# A minibinder for the ribonuclease VapC

The target is VapC, a bacterial ribonuclease. The binding site is a mostly helical surface, bordered by loops, that mixes hydrophobic and charged side chains.

Target sequence: MAYRAFFDTNVLAYEFDRSDPRRQTTAERLLDEWRPSGRMVISTQVLQELYVVLTMKLRPQLEEEEAERLIRQYSGLDVIIVDPDLIVEGIRIRRGHRLSFWDALIVAAASKGRCRYLFSEDLSHGMRIEGVEIVNPFR

Starting design, a 67-residue minibinder: PPLTSADANRLSMAVHERYLEVNERAERAARRGSPSAEPLAREAARLRAEFLALFDLIMELFRREQQ

Predicted structure:
């Protein structure tokens, strides 16, 4: 059985983060496995957050043209659109699990994407929410 | 001259655009019950696989281009 996995923004961003070579290497290995699999899922929220990280938070920051190319490339994956219905679902999840709203939206998108796993550093490893298992690949 | 991550990205986007066109045709054929649905779906899957392989290549090239 081939499982789908959702990728949180920072997991994608660590591939570009030269200031943290350990996390960079871990992210590279994980993404080299999942990127060609056809089972990698993200959301429009991840694309938005990734753009901000690439252009404003990385050291060195990517130039605008480079960041746009990467966002266009990531847009070709399975991308869950964060529409109003998903936002309302995120509100429900936030209340039920004491998550930040932004994390609840990530979980909602992963669940809508039928993902078995959600790769995230910020959510608690091993937690199961809405049928999705949180996996921290950096632990 | 060696292939750059930007070159691979341009190729990848062309492949993805073609994938979207073929996949839309495959979905329409499937809804109509057309025998063309299967060969169109196979072509879409091939294009998808090409896109994903190019994505992987882009990231490999990008990593080499870092100093």
């Amino acid at each position: 059985m081939a499982y789908r996995a959702f990728f949180d923004t920072n997991v994608l961003a660590y591939e570009f983060d030269r200031s943290d070579p350990r996390r960079q290497t871990t992210a590279e290995r994980l993404l080299d496995e999942w990127r060609p699999s056809g089972r990698m899922v993200i959301s429009t929220q991840v694309l938005q957050e990734l753009y901000v990280v690439l252009t404003m938070k990385l050291r060195p920051q990517l130039e605008e043209e480079e960041a746009e190319r990467l966002i266009r490339q990531y847009s070709g994956l399975d991308v869950i659109i964060v529409d109003p219905d998903l936002i309302v679902e995120g509100i429900r999840i936030r209340r039920g699990h004491r998550l930040s709203f932004w994390d609840a939206l990530i979980v909602a998108a992963a669940s809508k994407g039928r993902c078995r796993y959600l790769f995230s550093e910020d959510l608690s490893h091993g937690m199961r929410i809405e049928g999705v298992e949180i996996v921290n690949p950096f632990r | 001259p060696p292939l750059t991550s930007a070159d691979a990205n341009r190729l990848s986007m062309a492949v993805h655009e073609r994938y979207l066109e073929v996949n839309e045709r495959a979905e329409r054929a499937a809804r109509r019950g057309s025998p063309s649905a299967e060969p169109l779906a196979r072509e879409a899957a091939r294009l998808r696989a090409e896109f994903l392989a190019l994505f992987d290549l882009i990231m490999e090239l990008f990593r080499r281009e870092q100093q």

The binder meets this surface with two helices. All structures and effects on binding described here come from computation, and none has been measured. Each round alters the working design, meaning the best design so far, and changes always refer to binder positions.

## Around the target's R69 to D78 stretch

Q: In round 1, what follows from N9->R/F51->M, one change in each helix?

A: Predicted affinity is far lower. In the starting design, N9 hydrogen-bonds to the target's Q73 and R69 backbone, while F51 rests against the target's Q73 and G76. The variant cannot be placed reliably on the target, so its contacts offer no explanation.

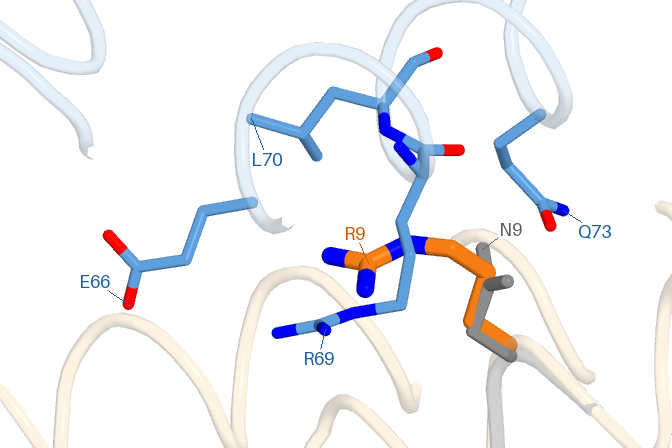
N9->R overlaid on the earlier pose, with the old side chain gray, the new one orange, and target E66, R69, L70 and Q73 blue. The close-ups each come from a single predicted structure, whose polar contacts are dashed; the text goes by what most predictions agree on, which may be fewer bonds.

Q: Round 2 tries N9->Q/Q66->R, in helix 1 and at the end of helix 2. What happens?

A: The pair is predicted to boost binding and enters the working design. Q9 keeps the amide group and hydrogen bonds of N9. Binder Q66 only grazed the target's R18, whereas R66 lies against the target's L62. Binder M59 and F62 gain packing on target L70 and E66, respectively, while binder M13 and I58 lose some. The end of helix 2 may be better seated, though neither change is tested alone.

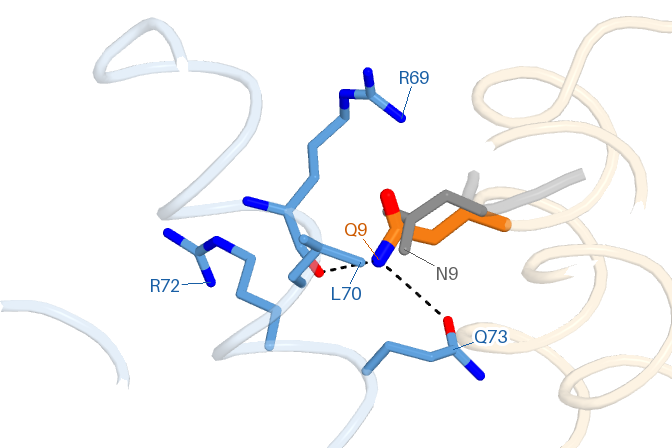
N9->Q beside target R69, L70, R72 and Q73.

Q: How does R48->Y/I58->V, both in helix 2, fare in round 3?

A: Predicted affinity is higher, and both changes are carried forward. R48 formed a salt bridge with the target's D78 and a hydrogen bond to its G76 backbone; Y48 bonds to the D78 backbone instead. V58 settles against target Q73, which I58 had only brushed, and binder H16 gains a hydrogen bond to the target's G76 backbone. A closer fit along this stretch may outweigh the lost salt bridge.

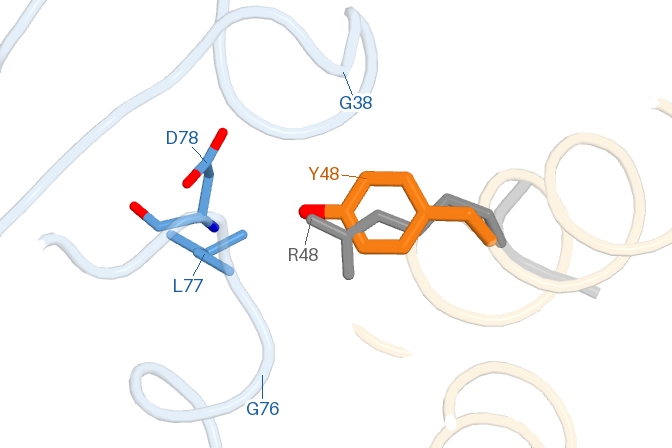
R48->Y beside target G38, G76, L77 and D78.

## The aromatic face of helix 2

Q: Round 4 brings H16->T/F55->R, in helices 1 and 2. What is the effect?

A: It is predicted to diminish binding sharply. H16 lay against the target's G76, and F55 nestled among the target's R35, Q73, Y74 and L77. No dependable complex emerges for the variant. Arginine plausibly suits neither that hydrophobic patch nor the positive charge of target R35, but losing the histidine may also matter.

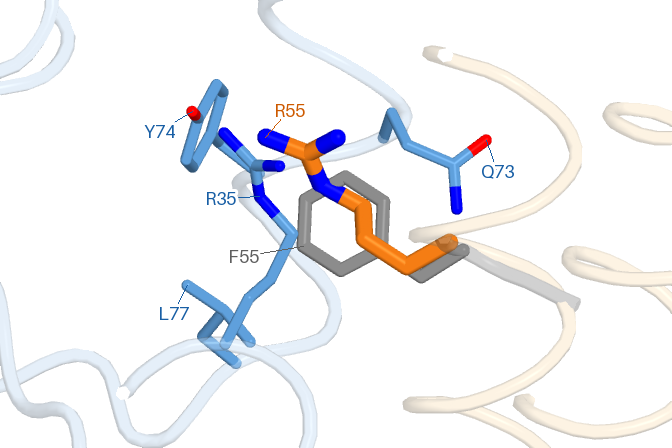
F55->R overlaid on the earlier pose, with target R35, Q73, Y74 and L77.

Q: What about F55->D/R66->N, both in helix 2, in round 5?

A: Predicted affinity is much lower. D55 makes a salt bridge with target R35 and a hydrogen bond with target Q73, but gives up the ring's packing on the target's Y74 and L77. N66 loses the salt bridge that binder R66 makes with target E66 in the working design. New polar contacts apparently cannot repay these losses.

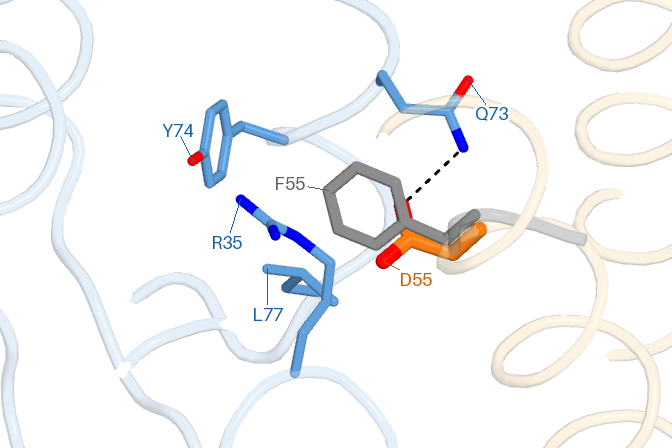
F55->D among target R35, Q73, Y74 and L77.

Q: Round 6 replaces aromatic side chains with aliphatic ones, Y48->I/F62->L. How does binding respond?

A: The changes are predicted to diminish binding greatly. I48 has no hydroxyl group and loses the bond to the target's D78 backbone. Binder F62 touched target F16, L62, E66 and L70, and its leucine replacement no longer reaches the target's L62. Either loss could contribute.

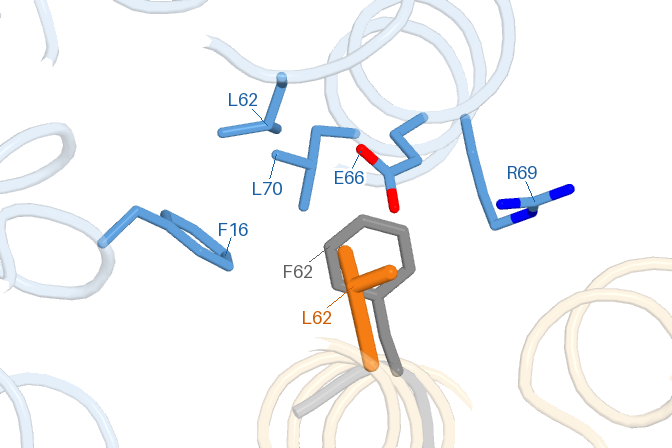
F62->L facing target F16, L62, E66, R69 and L70.

Q: In round 7, what do the larger side chains of Q9->Y/F62->W do?

A: Predicted affinity is lower. Y9 leans on the target's R69 and Q73 without the hydrogen bonds Q9 made to them. W62 retains target F16 and L62 but loses target E66 and L70, suggesting that a bigger ring need not cover more of this patch.

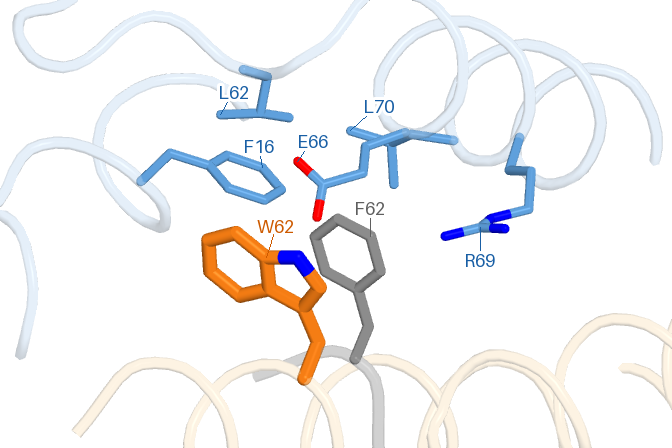
F62->W facing target F16, L62, E66, R69 and L70.

## Beside the target's P36 and Q73

Q: Round 8 makes the conservative changes L52->I/D56->N in helix 2. What results?

A: Predicted affinity is essentially unchanged, so the working design stays. I52 keeps leucine's contact with target P36 and adds target G38. N56 rests on the target's R35 and P36, which D56 scarcely reached. Extra contact brings no evident gain here.

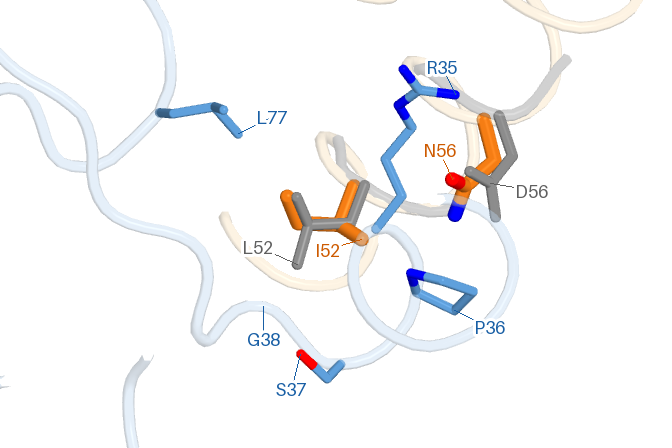
L52->I/D56->N near target R35, P36, S37, G38 and L77.

Q: What comes of a new tyrosine in each helix, A6->Y/F51->Y, in round 9?

A: Binding is predicted to stay about level, and neither change is kept. Y6 packs against target R69, which A6 only skimmed, and Y51 adds hydrogen bonds to target Q73 while staying on target G76. Binder R66 loses its salt bridge to target E66, so gains and losses may cancel.

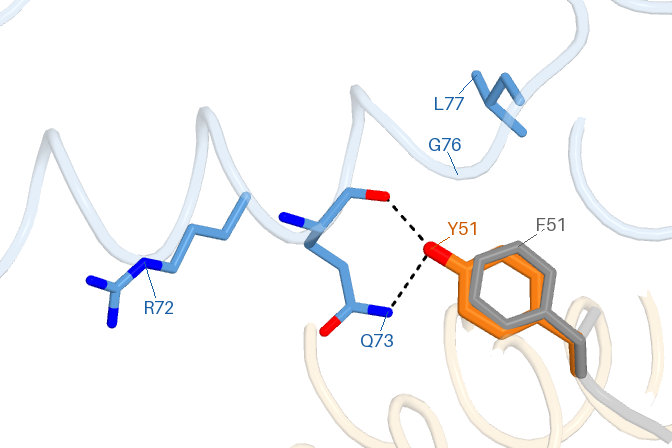
F51->Y beside target R72, Q73, G76 and L77.

Q: Round 10 makes helix 2 more positive with D56->N/V58->R. Which way does it go?

A: This is predicted to diminish binding. N56 gains hydrogen bonds to the target's R35 and D32 backbone. R58 keeps valine's contact with target Q73 and bonds to it, but brings positive charge near target R69, and binder Q9 loses its bonds to those side chains. Since D56->N was tolerated in round 8, the arginine is the likelier cause.

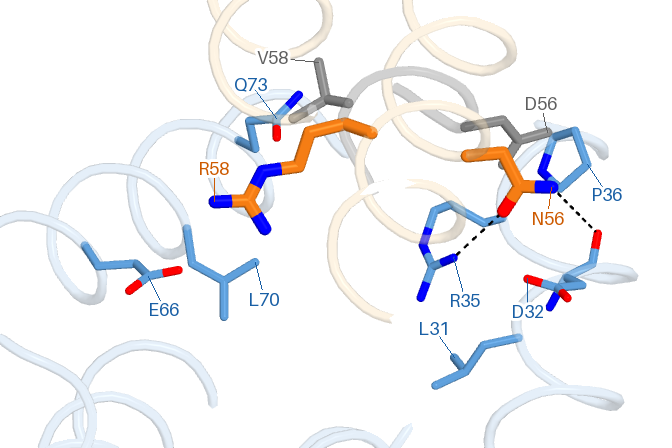
D56->N/V58->R with target L31, D32, R35, P36, E66, L70 and Q73.

## The target's F16 patch and the neighboring helix

Q: What does round 11, D56->R/F62->T in helix 2, produce?

A: Predicted affinity is lower. R56, like D56, makes only glancing contact with the target. The small, polar T62 reaches just target F16 within the patch that phenylalanine covered, so lost packing is a reasonable explanation.

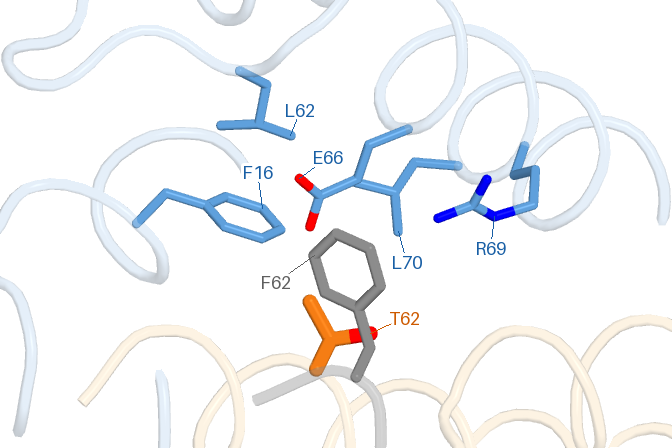
F62->T facing target F16, L62, E66, R69 and L70.

Q: Round 12 shrinks one helix 2 side chain and enlarges another, F51->V/F62->W. What is the outcome?

A: A steep drop in affinity is predicted. F51 covered target G76 and F62 the patch around target F16, but the variant has no trustworthy placement. Round 7 also carried tryptophan and lost less, which hints that the valine adds a cost.

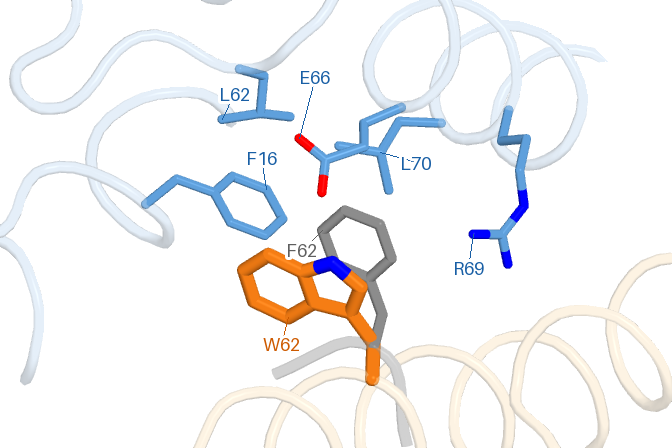
F62->W overlaid on the earlier pose, with target F16, L62, E66, R69 and L70.

Q: In round 13, Q9->K/V58->Y alters both helices near target Q73. How does it fare?

A: Predicted affinity is far lower. Q9 hydrogen-bonded to target R69 and Q73, and V58 sat against the latter. The new contacts are uncertain because no convincing complex forms in the prediction. Lysine might be repelled by target R69, and tyrosine might crowd the space valine filled.

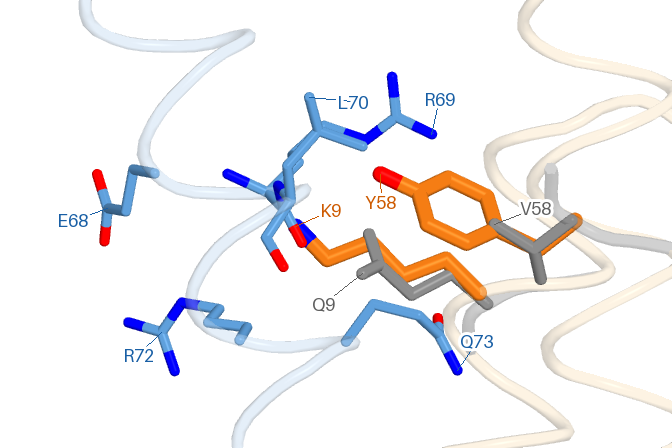
Q9->K/V58->Y overlaid on the earlier pose, with target E68, R69, L70, R72 and Q73.

Q: What follows in round 14 from F51->L/R66->E in helix 2?

A: The pair is predicted to diminish binding severely, leaving the binder's position unresolved. Leucine removes the flat ring over target G76. Glutamate puts negative charge where binder R66 paired with target E66, so repulsion is plausible, although the two effects cannot be separated.

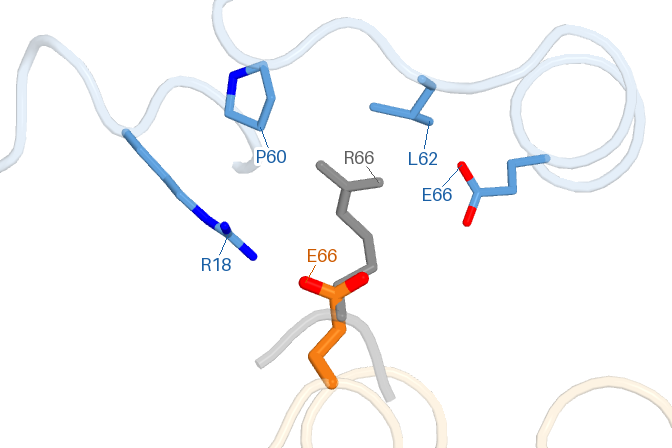
R66->E overlaid on the earlier pose, with target R18, P60, L62 and E66.

Q: Round 15 tests S5->E/F62->M, early in helix 1 and late in helix 2. What happens?

A: Predicted affinity is much lower. E5 trades serine's hydrogen bonds with target R69 for a salt bridge, and binder Q9 loses its bond to that side chain. M62 keeps target F16 and E66 but loses target L62 and L70. A flexible chain seems a poor substitute for the ring, though E5 may share responsibility.

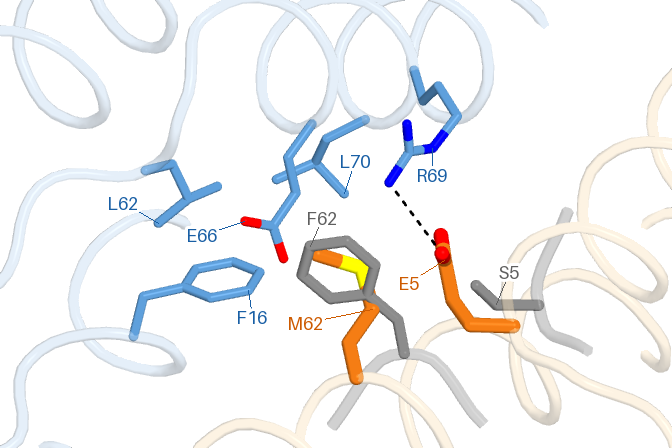
S5->E/F62->M with target F16, L62, E66, R69 and L70.

## Between the target's R35 and Y74

Q: How does the design respond to smaller helix 2 side chains in round 16, F51->S/F55->A?

A: They are predicted to diminish binding drastically. The original rings together covered target R35, Q73, Y74, G76 and L77. No reliable bound arrangement is found without them, probably because serine and alanine offer too little hydrophobic surface.

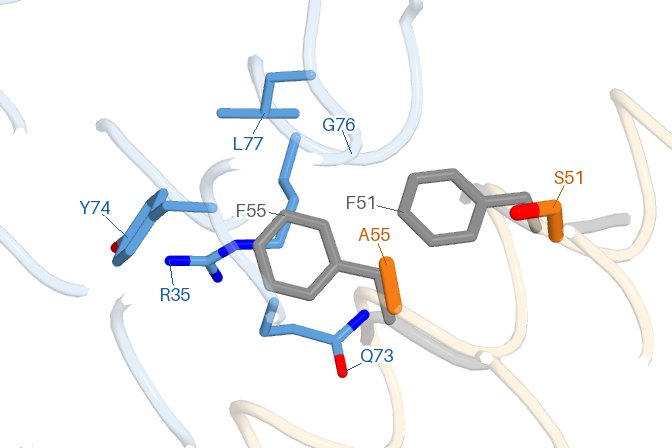
F51->S/F55->A overlaid on the earlier pose, with target R35, Q73, Y74, G76 and L77.

Q: Round 17 introduces polar groups into helix 2 with L52->E/M59->Q. What is their effect?

A: Predicted affinity is far lower. L52 rested on target P36, and M59 on target F16, R35 and L70. The variant's placement is too uncertain to interpret, but burying polar groups against largely nonpolar partners would be expected to cost binding energy.

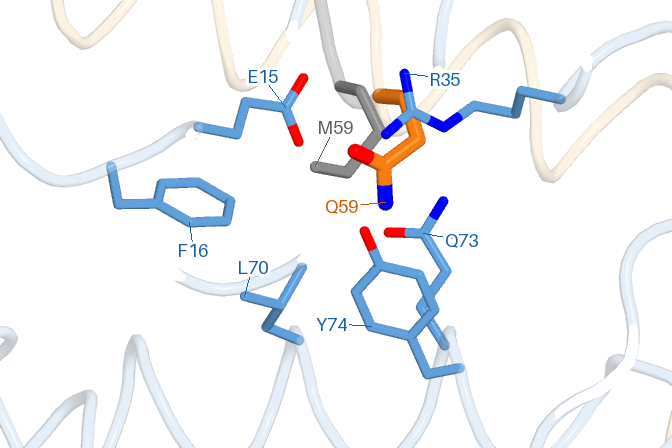
M59->Q overlaid on the earlier pose, with target E15, F16, R35, L70, Q73 and Y74.

Q: In round 18, what comes of A6->Y/F55->Y, a tyrosine in each helix?

A: The changes are predicted to diminish binding greatly. Y6 gains packing on target R69, Y55 touches the same target residues as F55, and binder Y48 loses its bond to the target's D78 backbone. These contacts hardly explain so large a drop. A6->Y was tolerated in round 9, so the added hydroxyl at position 55 is the likelier cause.

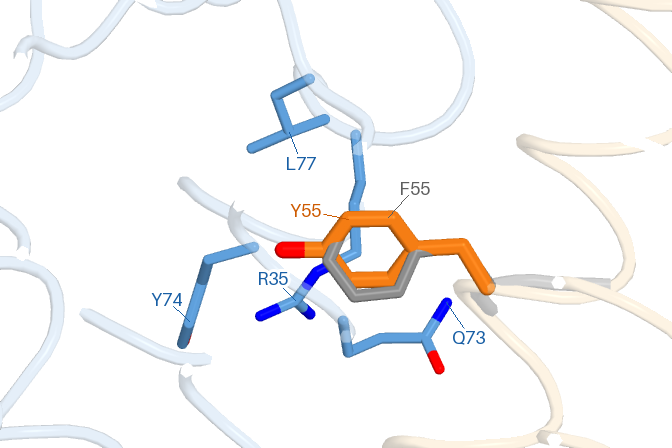
F55->Y among target R35, Q73, Y74 and L77.

## The whole interface

The best design is the one from round 3. It carries N9->Q/R48->Y/I58->V/Q66->R, and its predicted affinity is far higher than the starting design's, with a confidently modelled interface.

Final sequence: PPLTSADAQRLSMAVHERYLEVNERAERAARRGSPSAEPLAREAARLYAEFLALFDLVMELFRRERQ

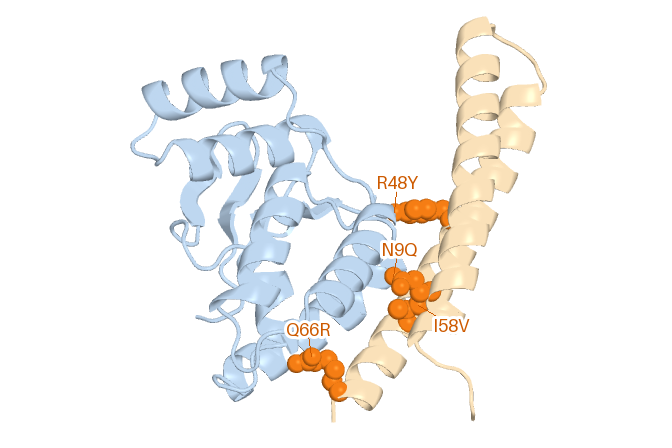
The final complex, with the target pale blue, the binder pale orange, and side chains that differ from the start as orange spheres.

Because changes came in pairs, preferences at single positions are inferences. The predictions favor a hydrophobic stripe along binder helix 2: F51 over target G76, F55 against target Y74 and L77, and M59 and F62 on the patch around target F16 and L70. Every variant replacing phenylalanine at 55 or 62 has lower predicted affinity. Binder position 51 tolerates tyrosine, and 52 tolerates isoleucine.

Around that stripe, the predictions favor neutral hydrogen-bonding side chains on the binder: S5, Q9 and S12 toward target R69 and Q73, and H16 and Y48 toward the target backbone at G76 and D78. They also favor a compact valine at binder position 58 and an arginine at 66, near target E66.

In the binder, the predictions argue against charged or small side chains at 55, nonaromatic ones at 51, bulky ones at 58, positive charge near target R69, and trading hydrophobic packing for polar contacts.